An aspartate in a loop, flanked by tyrosines and nonpolar side chains, marked the site on this nucleotidase where a 67-residue helical minibinder was placed. All structures and binding effects described here were computed, and none was measured.

Target sequence: MKKIALFDIDGVIADTGKAMINIVQNDLSKKWVSVENITEYDISKLSWLNSHEIEHLLTKFSQPEFYYYIPPMHYAAEVTNILGQKGWEITFITARPAFLYDVTLHWLKKHQIFFNNLILSRPEEKINYCVNNNECFLVEDRADLLLQIAPKMPQMKLFIYDQPWNRRINIGKRIKTLKEIIEVLKI

Starting binder: MFFIVYESLRYLFFAPANGFSEDEFEESFDEFVDSLRDEGYDEDEIERYKRIFIRMYKRFRRARRRR

Folding the sequences together gives this model.
Amino acid sequence: MKKIALFDIDGVIADTGKAMINIVQNDLSKKWVSVENITEYDISKLSWLNSHEIEHLLTKFSQPEFYYYIPPMHYAAEVTNILGQKGWEITFITARPAFLYDVTLHWLKKHQIFFNNLILSRPEEKINYCVNNNECFLVEDRADLLLQIAPKMPQMKLFIYDQPWNRRINIGKRIKTLKEIIEVLKI
Amino acid sequence: MFFIVYESLRYLFFAPANGFSEDEFEESFDEFVDSLRDEGYDEDEIERYKRIFIRMYKRFRRARRRR
């Protein structure tokens, strides 16, 4: 019986919200905006962005170098290495498109984040990586996705990584740092 | 935030860089819209993104012609 840890990347292991805010503050001159202002998962619903600013952000998000410079979440290297030492198989499952595979791989190595597999997959396919009576957990920032997964996979432990865009929805075990996974699972 | 980004990258942002015709862009755009509907986006949300992405496509085409 394997122990399988499934992690999303953006908003879980990579602080993509902070990377977005750096662009907003530097390119759009909105120094007053912080990650706490990203209160919607859909950036077009944020009242402090107009359509031209959204175009600018989408253009930046199309560039591989944006992903290379995303800061990691606190304790990303430490927690993944602890899990690996305790026998967990670590799989990163991300909706990032295929042309971002190499930059994503290099980013994980740059930050010394331990992993066994990097999988570029559609969100609905994530449950396929925890079948066969394995002990599994999934860490996600998308509350709507976790709501869809929970009834299909009652055996999977679900963690929601606390972000301003998901605080209105109660699903899974909410964590504010990756280290809380170690505490909750008594690892 | 990142589903809409990655679906747009998957279906749309490569179209101008690859020299997509208007017909090829329209096909990719229809697939993009279908993916949004499958994720539960309503028609008002989809229409907002349609306007943004059509504008970006037209801007990218103009920039390419100047090069």

That aspartate was the target's Asp10. The binder's N-terminus and first helix lay beside it, and its third helix ran along the target's Glu55 and Leu58. Each variant was compared with its parent, the best design up to then. Below, substituted residues are the binder's and the partners they touch are the target's.

The first variant was M1F+R59I+F60L. Met1 had packed against Thr16, Gly17, Met20, Ile38 and Tyr41, Arg59 had paired with Glu55, and Phe60 had no steady partner. With these substitutions, the prediction was improved binding, and the variant became the parent. Phe1 made a backbone hydrogen bond with Tyr41 and lay against Asp42, Ile43 and Leu58, while Ile59 covered Leu58 and Thr59. The new nonpolar packing may have outweighed the lost salt bridge.

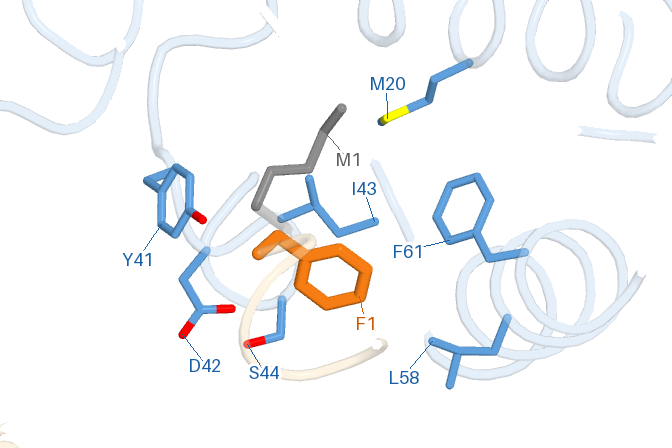
M1F near the target's Tyr41, Asp42, Ile43 and Leu58, with the old side chain gray, the new one orange and target residues blue. In every panel, a dashed line is a polar contact in that particular model; the text goes by what most predictions agree on, which may be fewer bonds.

F1H+F2M+E7K altered Phe1, the neighbouring Phe2, which rested on Thr16, Phe61 and Phe66, and Glu7, which paired with Arg122. Assessed against the target, the variant was predicted to bind far less strongly than the parent. His1 hydrogen-bonded to the backbone of Tyr41 and Asp42 but left Ile43 and Leu58, and Met2 traded Phe66 for Tyr67. Lys7 found no partner, perhaps repelled by Arg122.

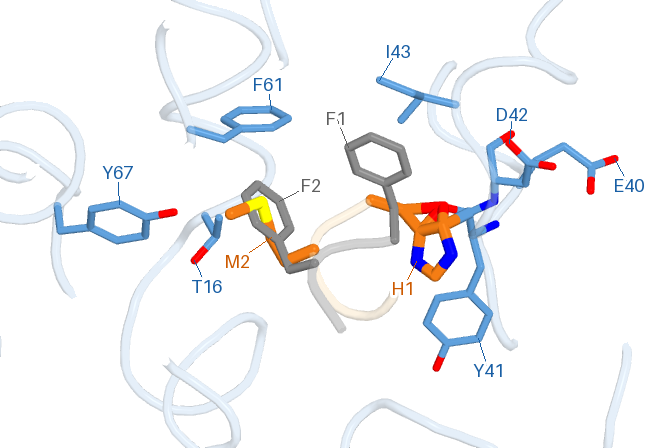
F1H and F2M with the target's Thr16, Tyr41, Asp42, Phe61 and Tyr67.

F2Y+Y11R+I59H changed Phe2 again, along with Tyr11, hydrogen-bonded to Arg122, and Ile59, on Leu58 and Thr59. On this prediction, binding became much weaker. The variant could not be placed reliably, so there were no contacts to interpret, although an arginine near Arg122 could have been unfavorable.

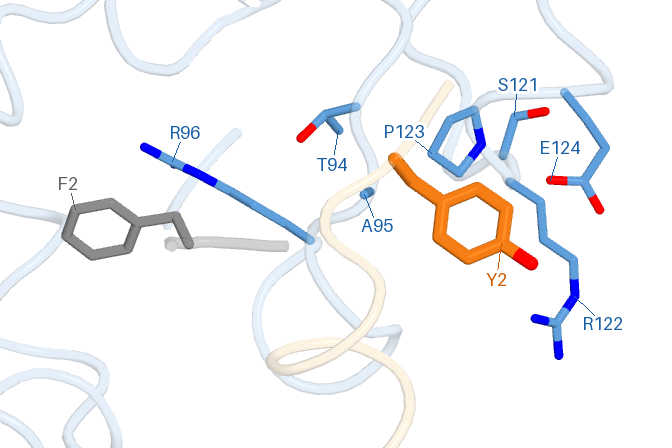
F2Y, with the variant laid onto the earlier design's pose and the target's Ala95, Arg96 and Arg122 drawn.

F1M+E7I+Y49Q restored the original first residue and replaced the partners of Arg122 and Asp42, namely Glu7 and Tyr49. The modelled result was a large loss of binding. Again no dependable pose emerged. Methionine had served in the starting binder, so its return alone was an unlikely explanation.

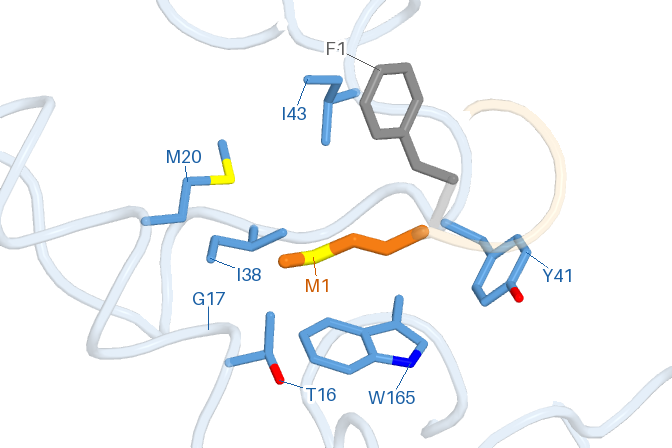
F1M with the target's Thr16, Met20, Ile38, Tyr41 and Trp165.

In Y11W+E39I+L60H, the outgoing Tyr11 had bonded to Arg122, Glu39 had paired with Arg142 and touched Pro123, and Leu60 had grazed Ser62. This variant was expected to bind far more weakly than the parent. None of the new side chains held a steady contact, so polar interactions with both arginines were apparently surrendered for nothing.

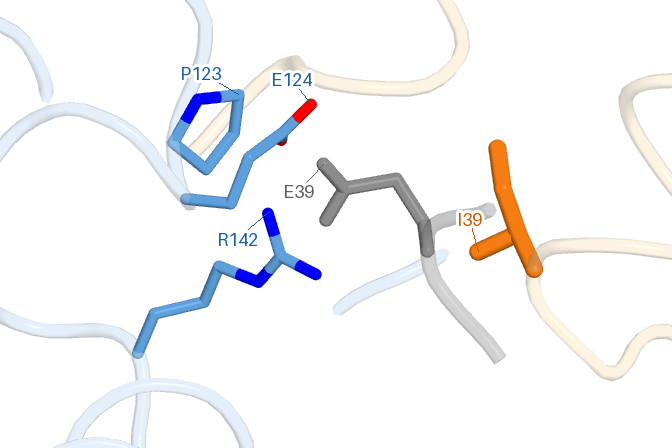
E39I beside the target's Pro123, Glu124 and Arg142.

F13E+A63L replaced Phe13, which lay on Phe99, and Ala63, which had no regular contact. By the calculation, the pair strengthened binding, and both were kept. Glu13 hydrogen-bonded to the backbone of Phe99, while Leu63 brushed Thr59, Ser62 and Gln63. A carboxylate plausibly suited this spot because backbone amides at the start of a helix often lack acceptors.

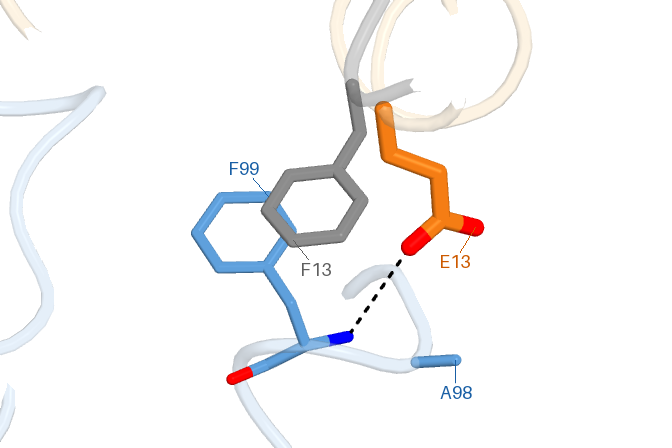
F13E beside the target's Ala98 and Phe99.

F3Y+Y6F+E7L came next. Phe3 had touched Pro123 and the Tyr41 backbone, Tyr6 had hydrogen-bonded to Asp10 while packing among Tyr67, Ala95, Arg96 and Pro97, and Glu7 had paired with Arg122. The predicted result was an improvement, giving a new parent. Tyr3 extended to Ala95 and Arg142, Phe6 kept the packing without the hydrogen bond, and Leu7 had no steady partner. Neither lost polar interaction seemed essential, and the broader reach of Tyr3 may have helped.

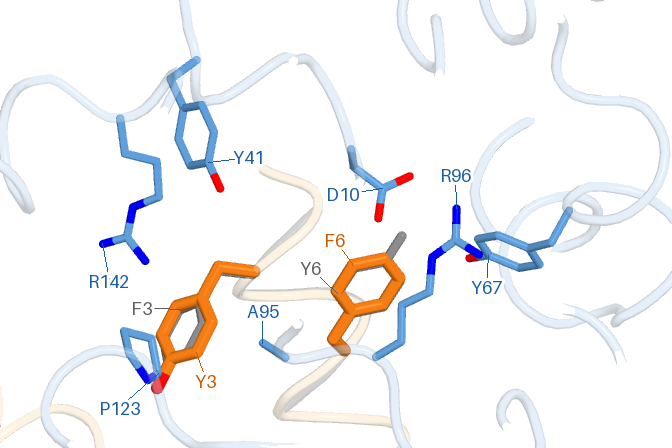
Y6F and F3Y among the target's Asp10, Tyr67, Ala95, Pro123 and Arg142.

V5W+E13R+R55T changed Val5 on Phe61, Glu13 at Phe99, and Arg55, which bonded to Ser51 and lay on Leu58. The variant was computed to bind much less strongly than the parent. Trp5 added Leu58 and Thr55 touched Glu55, but Arg13 lost its hold, as might be expected of a side chain unable to accept a backbone hydrogen bond. The binder's Phe1 also shifted, possibly crowded by the tryptophan.

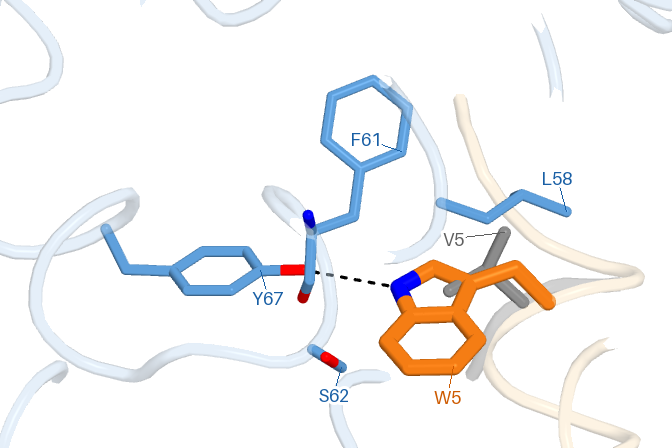
V5W with the target's Leu58, Phe61, Ser62 and Tyr67.

F6L+E31R+E45D replaced the well-enclosed Phe6 and two glutamates without steady contacts. On this prediction, binding was about the same, and the parent was retained. Leu6 kept Tyr67, Ala95 and Arg96 but let go of Asp10 and Pro97. Arg31 stayed free and Asp45 grazed Lys45. The pocket seemed able to accept an aliphatic side chain.

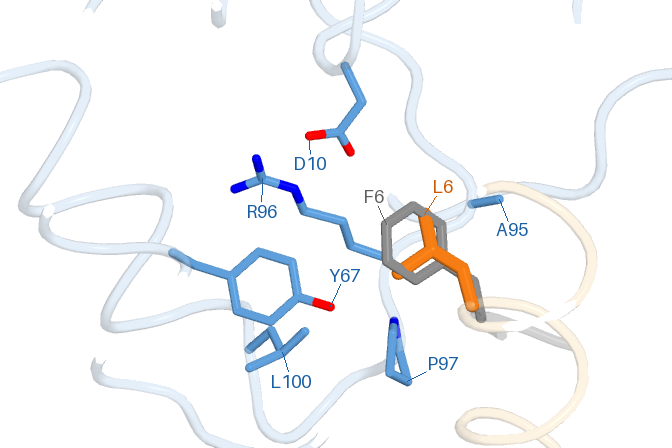
F6L among the target's Asp10, Tyr67, Ala95, Arg96 and Pro97.

In I4L+Y49Q+R55T, Ile4 had been without a partner, Tyr49 had bonded to and packed on Asp42, and Arg55 had touched Ser51 and Leu58. The modelled outcome was better binding, and all three were carried forward. Leu4 reached Asp42, Gln49 preserved the hydrogen bond, and Thr55 rested on Glu55. The binder's Phe1 now bonded through its backbone to Asp10 and Asp141, with contacts to Thr16, Gly17, Met20, Ile38 and Trp165. That reseating may have driven the gain. Y49Q and R55T had each appeared in a losing variant, a reminder that a group's result need not apply to every member.

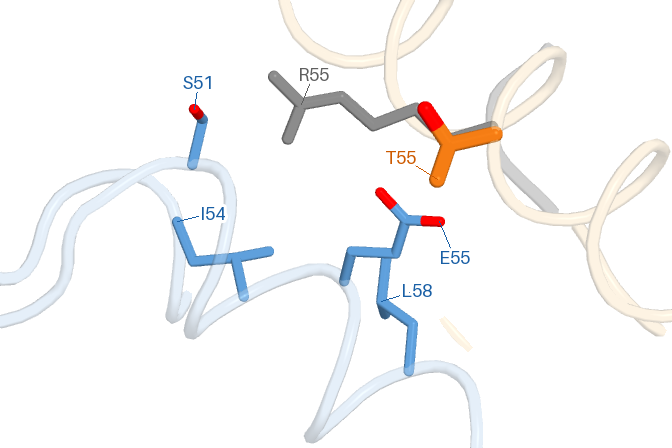
R55T with the target's Ser51, Ile54, Glu55 and Leu58.

F1T+L9Y+M56E replaced that nestled Phe1, Leu9 on Pro97 and Phe99, and Met56 on Leu58. Binding was predicted to be far weaker than the parent's. No trustworthy pose was found, leaving the cause open, though all three substitutions put polar groups where nonpolar ones had packed.

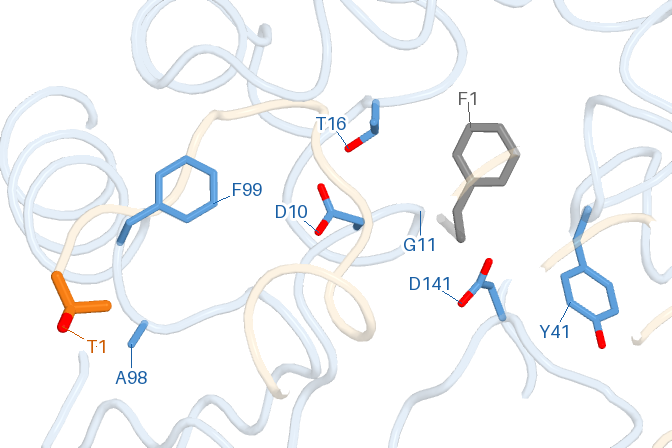
F1T, with the variant laid onto the earlier design's pose and the target's Asp10, Thr16, Tyr41 and Asp141 drawn.

F1H+F6Y+L60V altered the two phenylalanines beside Asp10, and Leu60 at the edge of Ser62. The calculation gave much weaker binding. His1 retained only Trp165, Tyr6 only Ala95, and Val60 nothing. Earlier parents had accommodated Tyr6, so the smaller, more polar His1 was the likelier culprit.

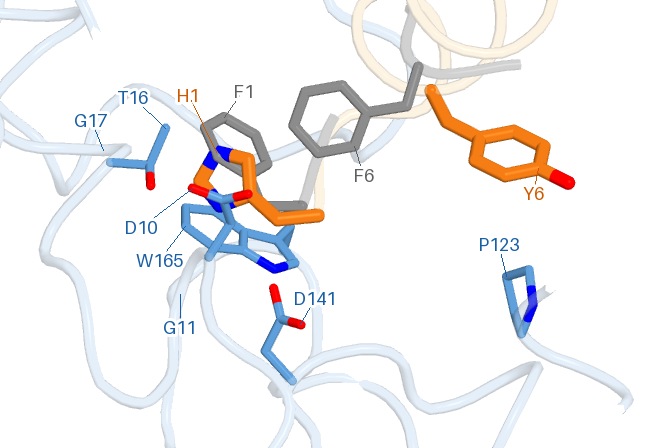
F1H and F6Y with the target's Asp10, Thr16, Asp141 and Trp165.

F1Y+F2S+L4Y changed Phe1 in its pocket, Phe2 on Thr16, Phe61 and Phe66, and Leu4 on Asp42. The expected result was a large loss of binding. The pose was too uncertain to read, but serine could hardly have replaced the packing of an aromatic ring.

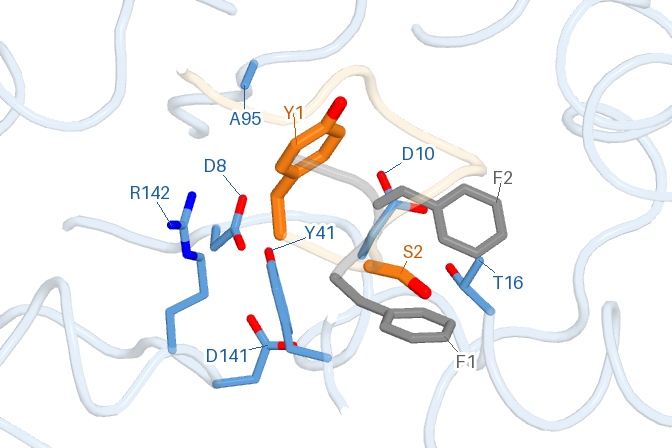
F1Y and F2S with the target's Asp10, Thr16, Tyr41 and Asp141.

E13F+R48I+L63K replaced Glu13, by now bonded to the backbone of both Ala98 and Phe99, Arg48, paired with Asp42, and the lightly engaged Leu63. The variant was modelled as binding far less strongly than the parent. Phe13 merely packed on Phe99, while Ile48 and Lys63 skimmed Ser44 and Ser62. Losing the backbone bonds and the salt bridge probably mattered, though their effects could not be separated.

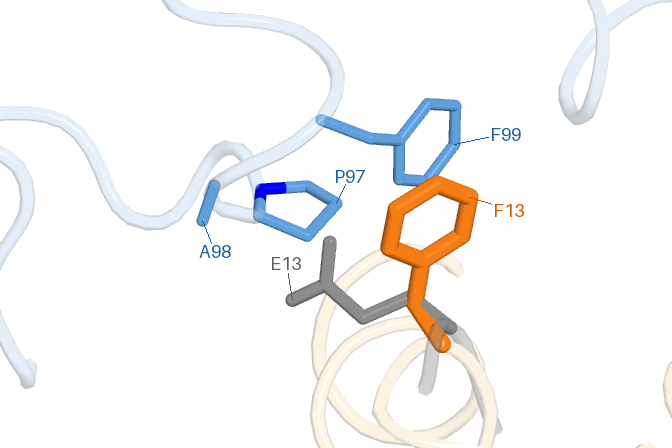
E13F beside the target's Pro97, Ala98 and Phe99.

F2M+Q49H+L63Y changed Phe2 on Thr16, Phe61 and Phe66, Gln49 at Asp42, and Leu63 near Ser62. On this prediction, binding was much weaker. Met2 left Phe66 for Asp10 and Tyr67, His49 still bonded to Asp42, and Tyr63 grazed Gln63. The binder's Phe1 slipped off Asp10, but the contacts did not clearly account for so large a drop.

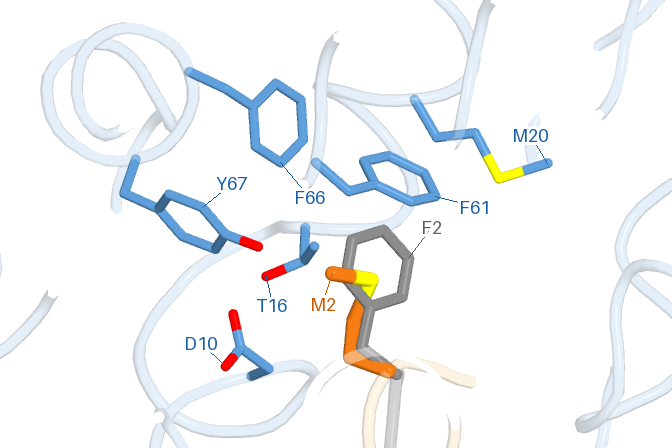
F2M with the target's Asp10, Thr16, Phe61, Phe66 and Tyr67.

In V5I+R10Q+M56L, Val5 had touched Phe61, Arg10 had bonded to the backbone of Thr94, Ala95, Arg96 and Ser121, and Met56 had lain on Leu58. The computed result was improved binding, and this became the parent. Ile5 spanned Leu58 and Phe61, Leu56 stayed on Leu58, and Gln10 kept the Ala95 bond and packing on Pro97. Closer nonpolar packing, or less positive charge near Arg96 and Arg122, may have outweighed the lost hydrogen bonds.

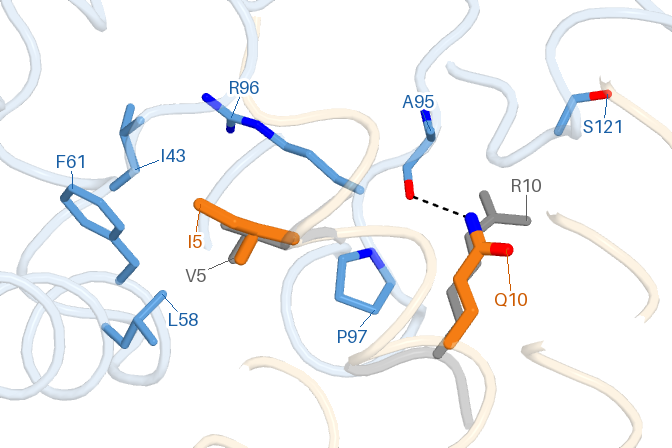
R10Q and V5I with the target's Leu58, Phe61, Ala95, Arg96 and Pro97.

F2M+S35T+E45D changed Phe2 in its aromatic cluster, the unengaged Ser35, and Glu45, which sat near the like-charged Asp42. The variant was predicted to bind about as strongly as the parent, which stayed in place. Met2 again exchanged Phe66 for Tyr67, Thr35 brushed Arg122, and Asp45 paired with Lys45. Methionine thus seemed tolerable at position 2. The binder's Phe1 left Asp10 here too, so that shift alone probably did not explain the preceding F2M result.

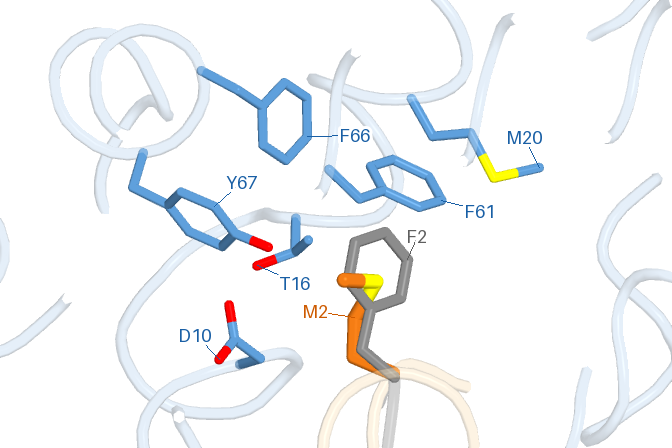
F2M among the target's Thr16, Phe61, Phe66 and Tyr67.

The best design overall was the V5I+R10Q+M56L variant, predicted to bind far better than the starting binder, with a confidently modelled interface.

Final binder: FFYLIFLSLQYLEFAPANGFSEDEFEESFDEFVDSLRDEGYDEDEIERQKRIFITLYKILRRLRRRR

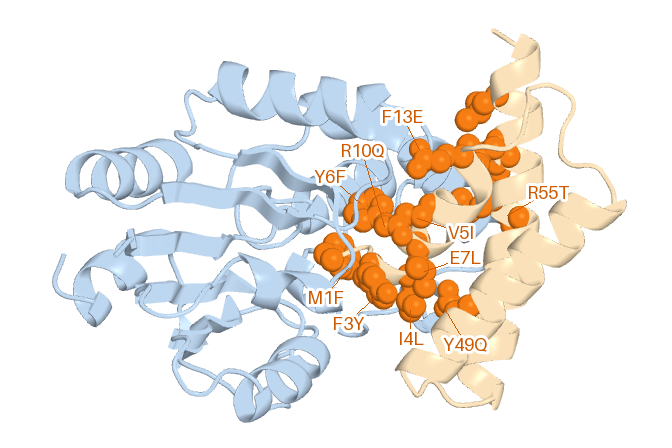
The final complex, with the target pale blue, the binder pale orange and side chains that differ from the start as orange spheres.

The predictions favored a binder with a nonpolar N-terminal anchor, though no substitution was tested alone. They preferred phenylalanine at binder position 1, between the target's Asp10, Met20 and Trp165, and phenylalanine or possibly methionine at 2, against Phe61. Tyrosine at 3 suited Pro123 and Arg142, and phenylalanine or leucine at 6 suited Tyr67 and Ala95. Medium aliphatic side chains at 5, 9, 56 and 59 covered the target's Leu58, Phe61, Pro97 and Phe99.

The favored polar residues had specific partners on the target: glutamate at binder position 13 for the Ala98 and Phe99 backbone, glutamine at 10 for the Ala95 backbone, and Arg48 and Gln49 for Asp42. The predictions argued against small or polar replacements at positions 1 and 2, polar groups on the nonpolar patches, new positive charge near the target's Arg122, and giving up the acceptor at position 13.